The starting design is an antibody Fv set against an ArsR/SmtB family transcription factor from Pseudomonadota.

Target: MENEDAISALGALAQGTRLDTFRLLVRHEPDGLAAGDIVRQLDVPQNTLSAHLGILARAGLVRSARHSRSIIYRVDLDGLRALTLF

Starting design: VH: EVQLQQSGPGLVKPSQTLSLTCAISGDSISNSDYAWNWIRQSPSRGLEWLGRTFYKKKWDNDYAVSVKSRITINPDTSKNQFSLQLNSVTPEDTAVYYCARIYHGDDDDDDDDDLDVWGQGTMVTVSS VL: QAVVTQPASVSGSPGQSITISCTGTSSDEAIMEIVSWYQQHPGKAPKLIIYEVNKRPSGISYRFSGSKSGNTASLTISGLQAEDEANYYCSSQNAGLSFGGGTKVTVL

Here is the predicted structure of the unmutated complex.
């Protein structure tokens, strides 16, 4: 992991809702959560969560998978491992 | 065959509560593969999702941000139906209201006709 | 704010193919992987014609197909027929449903 990637990942976590979201997803490994589950558990507006999920995904900390007609979000284990080994 | 039948008044006065019911035949409201939605349509806003109720280990709701402070959607398992209550209505709430069963499960099976089922629609006018 | 956007209208002649675009505006690009398309004739409820980008429900004509490239999903209607004249809505899912503004298809 390059310094710029580590700074990006740490910057993505440097916000209350993004940190709470990431920690919630860690607790729900390996199954993950749908966006509605995250909204309900963190009591955050849907549009705000969507923006934060985008930021976390671009930073390599969260990934998503289509599961039928839903999107399931998980911690990006490759990204997390790379950051912890930095 | 799954069918959704809507009922409720078509005229509501400003500041009052809009109240609609959607009766389900051919499926159970407790079927965890589906969510039970309310959607409205007006010339000014087009199709607008309002919220849903569903059962996955427990009953839960999702509501659109625009109406979250005024909306309630309740399941009634004994009557196999679900309701919409929208408080403090204004003329901007005038629309055709639809209920819809929309797939919400984990199964990728796409071989049948019942993925989405919509009610017939109810025109609701908010006027003095 | 709309999460997906569509053109207001598209027209074509009988037998031609037309394409309707649906472009995401959300920073969460994953929502474009679960786009659905609805057809609505006047006075009727919307009807699901495509789900999960490119899957057709049972009973929907093979003339309707869906695809995605980047942050844009597309509905293609081949062999355009008079009965295809309707409004078409794309939708995406996240913590709820979002609908595009709709596209009026006119058959010339």
């Amino acid at each position: 992991m390059e310094n710029e990637d580590a700074i990006s990942a740490l910057g993505a976590l440097a916000q209350g809702t993004r940190l709470d979201t990431f920690r919630l997803l860690v607790r729900h490994e390996p199954d993950g959560l749908a966006a509605g589950d995250i909204v309900r558990q963190l009591d955050v507006p849907q549009n705000t969560l969507s923006a934060h999920l985008g930021i976390l995904a671009r930073a390599g900390l969260v990934r998503s998978a289509r599961h039928s007609r839903s999107i399931i979000y998980r911690v990006d284990l490759d990204g997390l491992r790379a950051l912890t080994l930095f | 065959e799954v069918q959704l039948q809507q009922s409720g008044p078509g005229l509501v006065k400003p500041s009052q509560t809009l109240s609609l019911t959607c009766a389900i035949s051919g499926d159970s409201i407790s079927n965890s593969d589906y969510a039970w939605n309310w959607i409205r349509q007006s010339p000014s806003r087009g199709l607008e999702w309002l919220g849903r109720t569903f059962y996955k280990k427990k009953w839960d709701n999702d509501y659109a941000v625009s109406v979250k402070s005024r909306i309630t959607i309740n399941p009634d398992t004994s009557k196999n139906q679900f309701s919409l209550q929208l408080n403090s209505v204004t003329p901007e709430d005038t629309a055709v209201y639809y209920c819809a069963r929309i797939y919400h499960g984990d199964d990728d099976d796409d071989d049948d006709d019942d993925l989405d089922v919509w009610g017939q629609g109810t025109m609701v006018t908010v006027s003095s | 704010q709309a999460v997906v956007t569509q053109p207001a209208s598209v027209s074509g002649s009988p037998g031609q193919s037309i394409t309707i675009s649906c472009t995401g505006t959300s920073s969460d690009e994953a929502i474009m992987e679960i786009v659905s398309w609805y057809q609505q004739h006047p006075g009727k409820a919307p009807k699901l014609i495509i789900y999960e980008v490119n899957k057709r429900p049972s009973g929907i004509s093979y003339r309707f197909s869906g695809s995605k490239s980047g942050n844009t999903a597309s509905l293609t209607i081949s062999g355009l027929q008079a009965e295809d004249e309707a409004n078409y809505y794309c939708s995406s899912q996240n913590a709820g449903l979002s609908f595009g503004g709709g596209t009026k298809v006119t058959v010339l």

Numbering runs sequentially along each chain. Binder residues carry VH or VL, and unlabelled residues are the target's. All structures and binding effects here are computed, not measured.

CDR-H3 and CDR-L2 flank the target's S68–R69 loop, while CDR-L1 lies across the neighbouring strands at R66, I71 and Y73. CDR-L3 reaches helical A35 and Q46, and VH F54, D60 and D62 gather around R40.

Round 1 is VH Y103L/D116L with VL Q93Y. VH Y103 rests against R69, VH D116 forms a salt bridge with it, and VL Q93 grazes R69 and S70. After these mutations, the binder shows a large predicted loss in affinity relative to the starting design. No reliable pose emerges. Stripping both an aromatic face and a countercharge from R69 is a plausible cause.

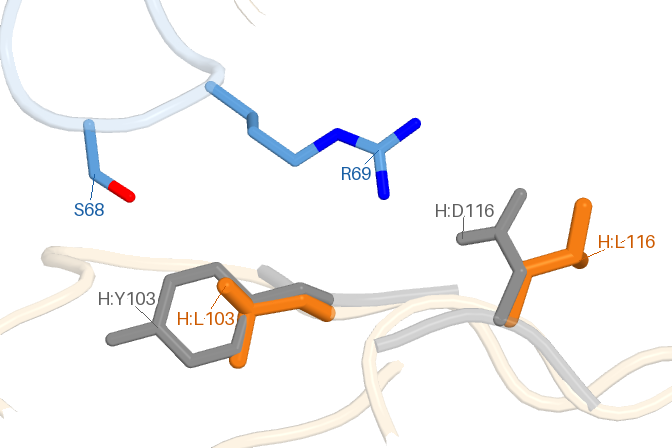
VH Y103L/D116L laid onto the earlier pose near S68 and R69, with old side chains gray, new ones orange and target residues blue. In every panel, a dashed line is a polar contact in that particular model; the description keeps to bonds found in a majority of the models.

For round 2, consider VH D106S/D107S with VL A95S. VH D106 leans on H67, VH D107 makes a backbone hydrogen bond to S68, and VL A95 contacts A35 and Q46. Relative to the running best, predicted affinity is lowered. The pose is uncertain, but less acid near a basic loop, or a hydroxyl beside A35, could be responsible.

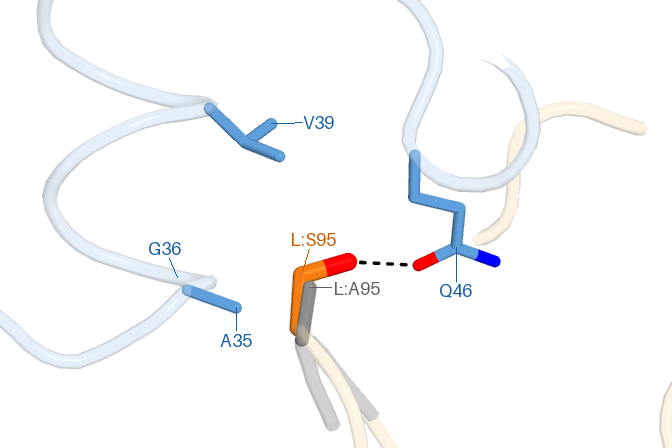
VL A95S with A35, V39 and Q46.

Round 3 combines VH D108A/L115R/D116S with VL E33D. VH D108 contacts S68 and VH D116 pairs with R69, while VH L115 skims R69 and VL E33 skims R66 and I71. Afterwards, predicted affinity is much lower, with no dependable pose. Removing acids and adding arginine probably makes CDR-H3 a poor electrostatic match for R69.

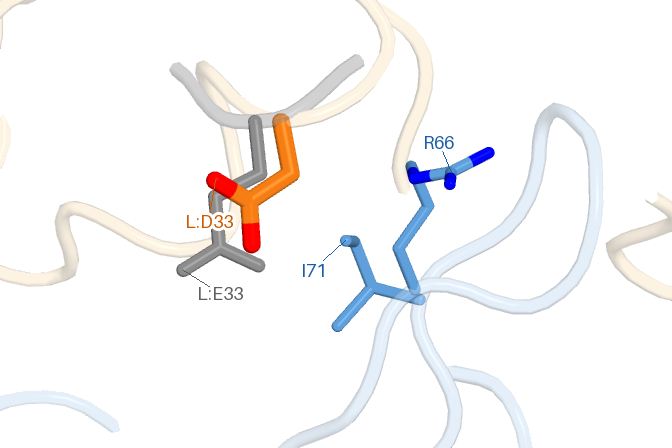
VL E33D laid onto the earlier pose beside R66 and I71.

Round 4 brings VH D107P with VL D28S/E52S. VH D107 bonds to S68 through backbone, VL D28 hydrogen-bonds to Y73, and VL E52 bridges to R66 while touching S68 and R69. The binder shows a steep predicted loss against the running best and cannot be placed reliably. Proline constrains the backbone and the serines shorten polar side chains, so several contacts may fail together.

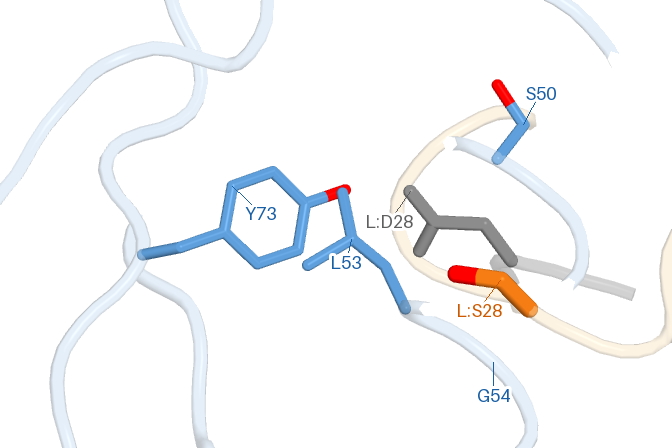
VL D28S with S50, G54 and Y73.

For round 5, consider VL N94Y, in CDR-L3, where the asparagine only brushes A35, Q46 and S50. Predicted affinity is lowered. With no trustworthy pose, the contacts offer no explanation.

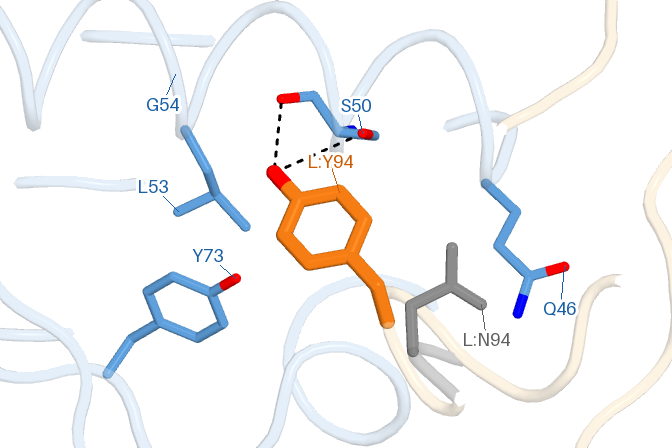
VL N94Y with Q46, S50 and Y73.

Round 6 is VL A30G, at a CDR-L1 alanine lightly touching S64, I71 and Y73. After this mutation, predicted affinity is lower and the pose uncertain. Glycine may loosen the loop as well as remove a methyl group.

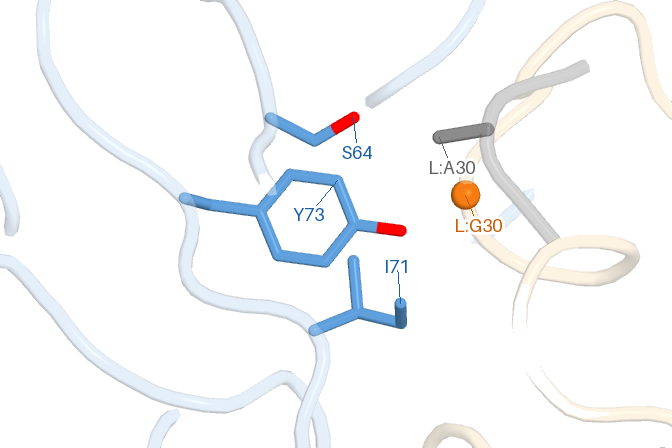
VL A30G with S64, I71 and Y73.

Round 7 is VL I34V/N94Y/G96L. VL I34 lies against R66, R69, S70 and I71, VL N94 brushes A35, Q46 and S50, and VL G96 grazes Q46. The binder shows a predicted gain in affinity and becomes the running best. VL Y94 fits against A35, S50, I71 and Y73, hydrogen-bonding to Y73. VL L96 covers Q46 and adds a backbone hydrogen bond, while VL V34 keeps the old contacts except S70. VL A2 and V3 reach N47 and Q46, and VL S27 loses its bonds to A51 and R58. Since the tyrosine alone was unfavorable, it probably needs one or both companion mutations to settle between helices and strand.

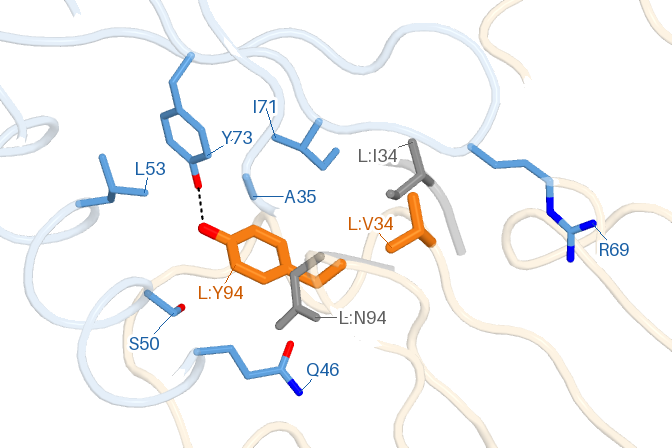
VL N94Y/I34V with A35, S50, R69, I71 and Y73.

For round 8, consider VL A95Y, where the alanine now nestles against A35, V39 and Q46. Relative to the running best, predicted affinity is sharply lowered. No reliable pose remains, probably because this recess is too small for a ring.

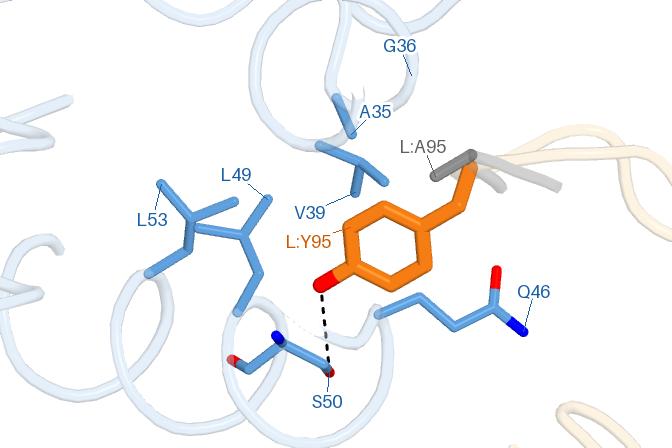
VL A95Y with A35, V39 and Q46.

Round 9 is VL S26E, at a serine skimming S50 and A51. After it, predicted affinity is about the same, and the mutation is not kept. The glutamate touches N47 but finds no charged partner, which may explain the small effect.

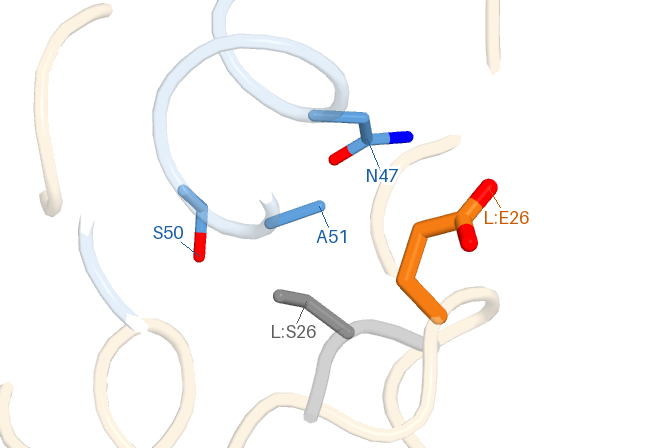
VL S26E with N47, S50 and A51.

Round 10 is VL M32L/E33D/L96G. VL M32 has no lasting target contact, VL E33 rests on I71, and VL L96 holds Q46. The binder shows a predicted loss relative to the running best. VL L32 stays clear and VL D33 shifts to R66. VL G96 hardly reaches Q46, and the contacts of VL A2 and V3 disappear. The weakened hold on Q46 is a likely contributor.

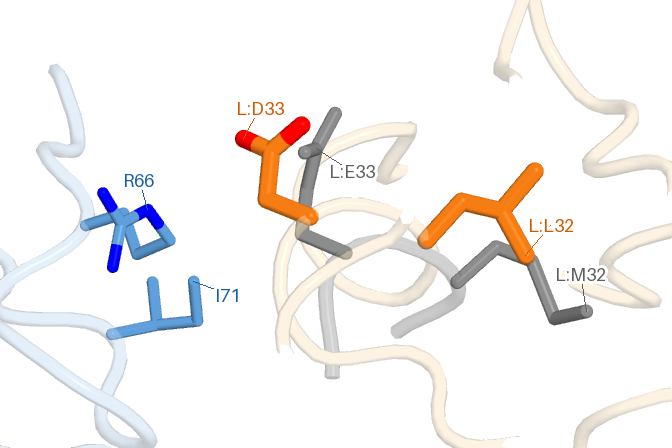
VL E33D/M32L with R66 and I71.

For round 11, consider VH A35S/Y103H with VL Y94V/L96G. VH A35 makes no steady contact, VH Y103 lies against R69, VL Y94 spans A35 to Y73, and VL L96 covers Q46. Predicted affinity is greatly lowered, without a credible pose. Shrinking these interface side chains together probably gives up too much buried surface.

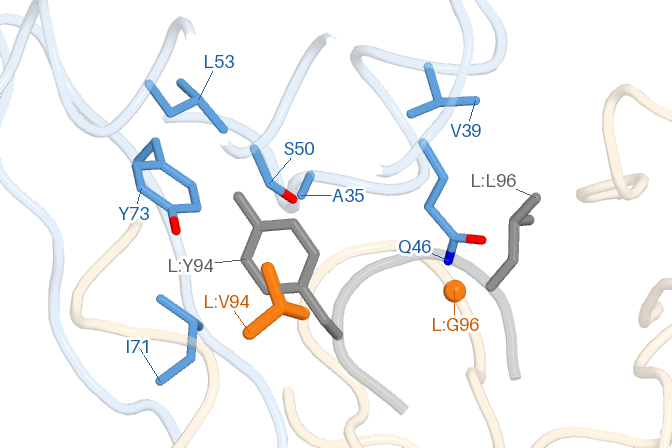
VL Y94V/L96G with A35, Q46, I71 and Y73.

Round 12 joins VH D108F to VL E52L/L96F. VH D108 hydrogen-bonds to the S68 backbone, VL E52 pairs with R66, and VL L96 sits on Q46. Afterwards, predicted affinity is lower. VH F108 contacts H67 and S68, VL L52 contacts R66 and R69, and VL F96 keeps Q46 while reaching V39. The added nonpolar contact apparently cannot repay the lost hydrogen bond and salt bridge.

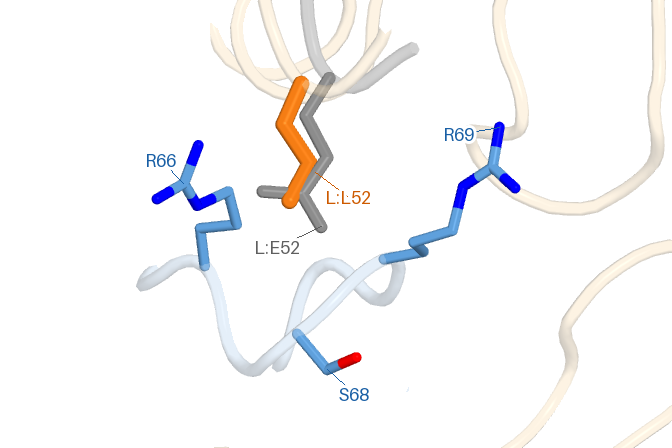
VL E52L with R66, S68 and R69.

Round 13 is VL D28N, at an aspartate now resting against S50. The binder shows a predicted gain over the running best, and the mutation is carried forward. The asparagine hydrogen-bonds to the S50 backbone, although VL A2 and V3 lose their contacts. An amide can donate to a backbone carbonyl, as a carboxylate cannot, and is probably easier to bury against this helix.

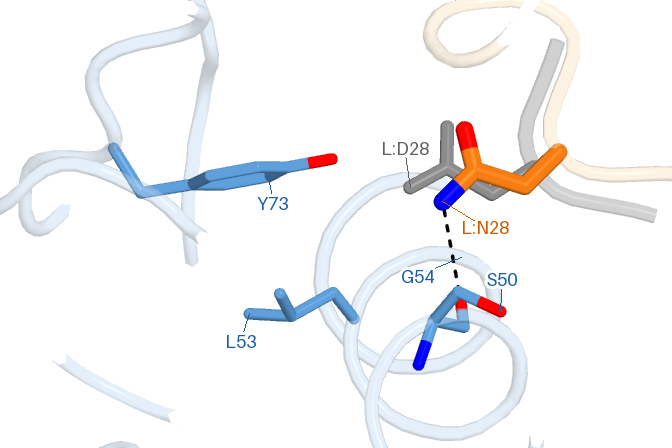
VL D28N with S50, G54 and Y73.

For round 14, consider VH I102V/D108S with VL S27D, whose original residues only graze R69, S68 and R58, respectively. Predicted affinity is neither clearly raised nor lowered, so the running best stands. The replacements remain just as peripheral, which likely accounts for the tie.

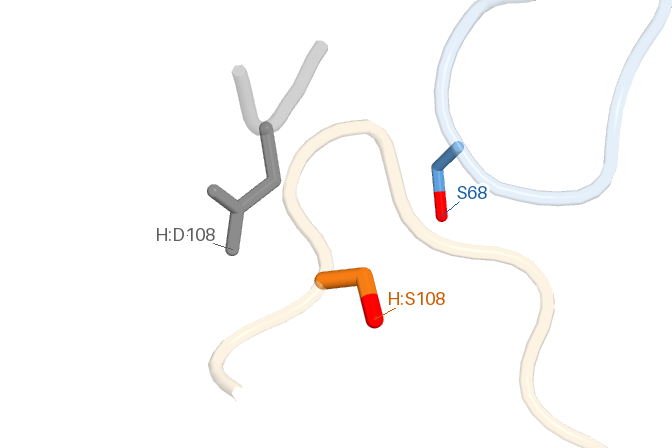
VH D108S beside S68, with the old binder laid onto the new pose.

Round 15 is VH D60Q, at a CDR-H2 aspartate touching R40. After it, predicted affinity is essentially the same, and the running best is unchanged. Glutamine hydrogen-bonds to R40, perhaps just offsetting the lost charge.

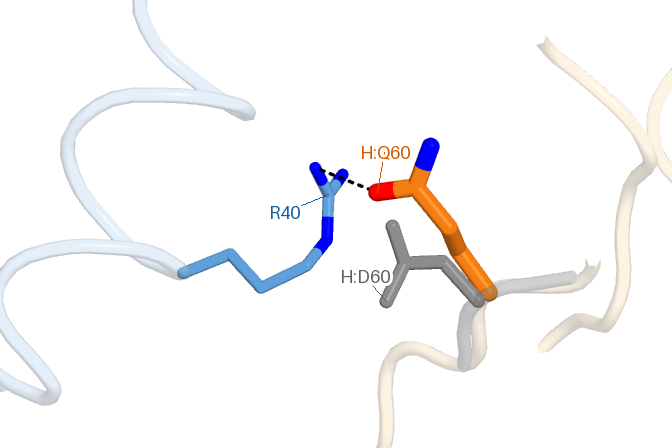
VH D60Q with R40.

Round 16 combines VH D60Q/L115E with VL I31V/N54S. VH D60 touches R40 and VL I31 brushes S50, while VH L115 and VL N54 make no sustained contact. The binder shows a predicted gain and becomes the running best. VH Q60 both bonds to and lies against R40, and the other mutated positions add no direct contact. Elsewhere, VH D108 meets H67, VL S26 and N28 engage S50 further, and VL A95 leaves Q46. VH D60Q alone was neutral, so subtle loop shifts or added acidity may contribute, but no single mutation can be credited.

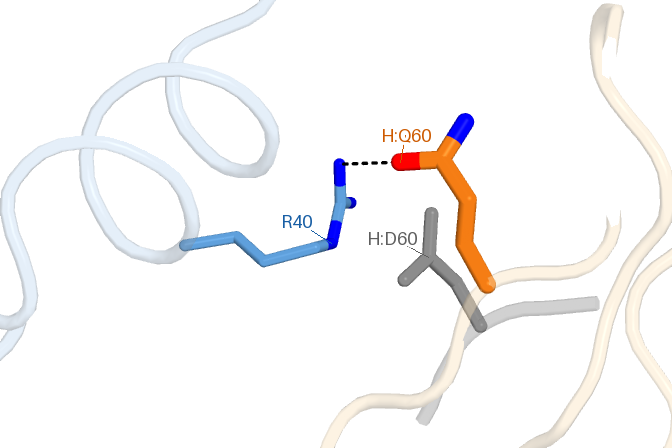
VH D60Q with R40.

For round 17, consider VH K56D with VL E33D/Q93H. VH K56 forms a salt bridge with D37, VL E33 skims R66 and I71, and VL Q93 hydrogen-bonds to R69. Relative to the running best, predicted affinity is about level, and the mutations are dropped. VH D56 faces the like-charged D37 and VL H93 hardly meets R69. VL E52 trades its salt bridge for a backbone hydrogen bond to R66, and VL D33 gains one too, possibly compensating.

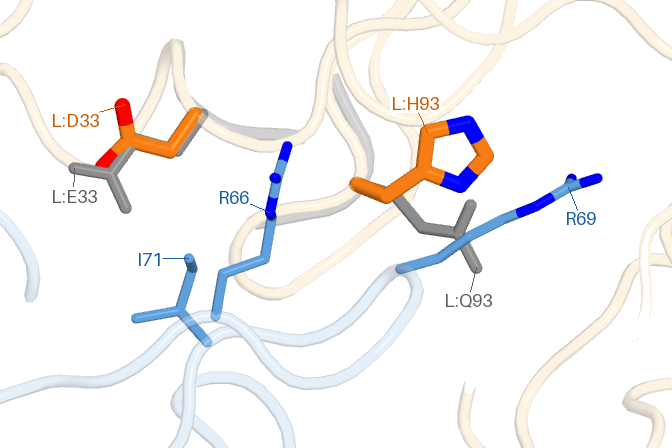
VL E33D/Q93H with R66, R69 and I71.

The best design overall comes from round 16 and carries VH D60Q/L115E and VL D28N/I31V/I34V/N54S/N94Y/G96L. Its modelled interface is confident, and its predicted affinity is far above the start.

Final design: VH: EVQLQQSGPGLVKPSQTLSLTCAISGDSISNSDYAWNWIRQSPSRGLEWLGRTFYKKKWQNDYAVSVKSRITINPDTSKNQFSLQLNSVTPEDTAVYYCARIYHGDDDDDDDDDEDVWGQGTMVTVSS VL: QAVVTQPASVSGSPGQSITISCTGTSSNEAVMEVVSWYQQHPGKAPKLIIYEVSKRPSGISYRFSGSKSGNTASLTISGLQAEDEANYYCSSQYALLSFGGGTKVTVL

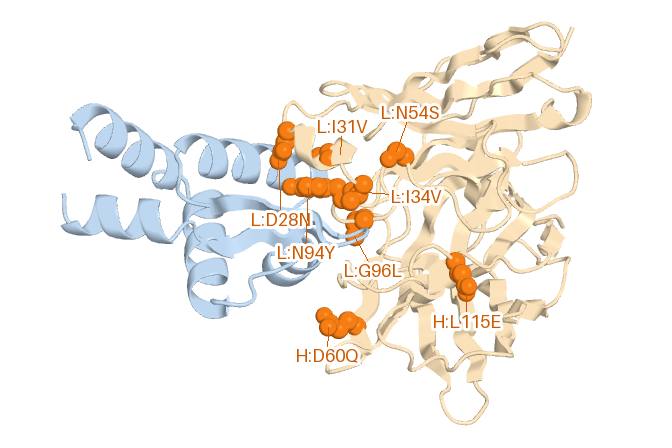
The whole final complex, with the target pale blue, the binder pale orange and side chains that differ from the start as orange spheres.

The predictions favor acidic and aromatic partners around R66 and R69, supplied by VH Y103, VH D116, VL Y51 and VL E52. Toward the helices, they favor a neutral amide at VL 28 for S50, a small residue at VL 95 beside A35, and tyrosine at VL 94 when accompanied by VL V34 and L96, the latter covering Q46. R40 accepts aspartate or glutamine at VH 60, alongside VH F54 and D62. The changes to avoid are bulk at VL 95, glycine at VL 30, and combinations that strip VL L96 or replace acids around the basic loop with hydrophobic residues.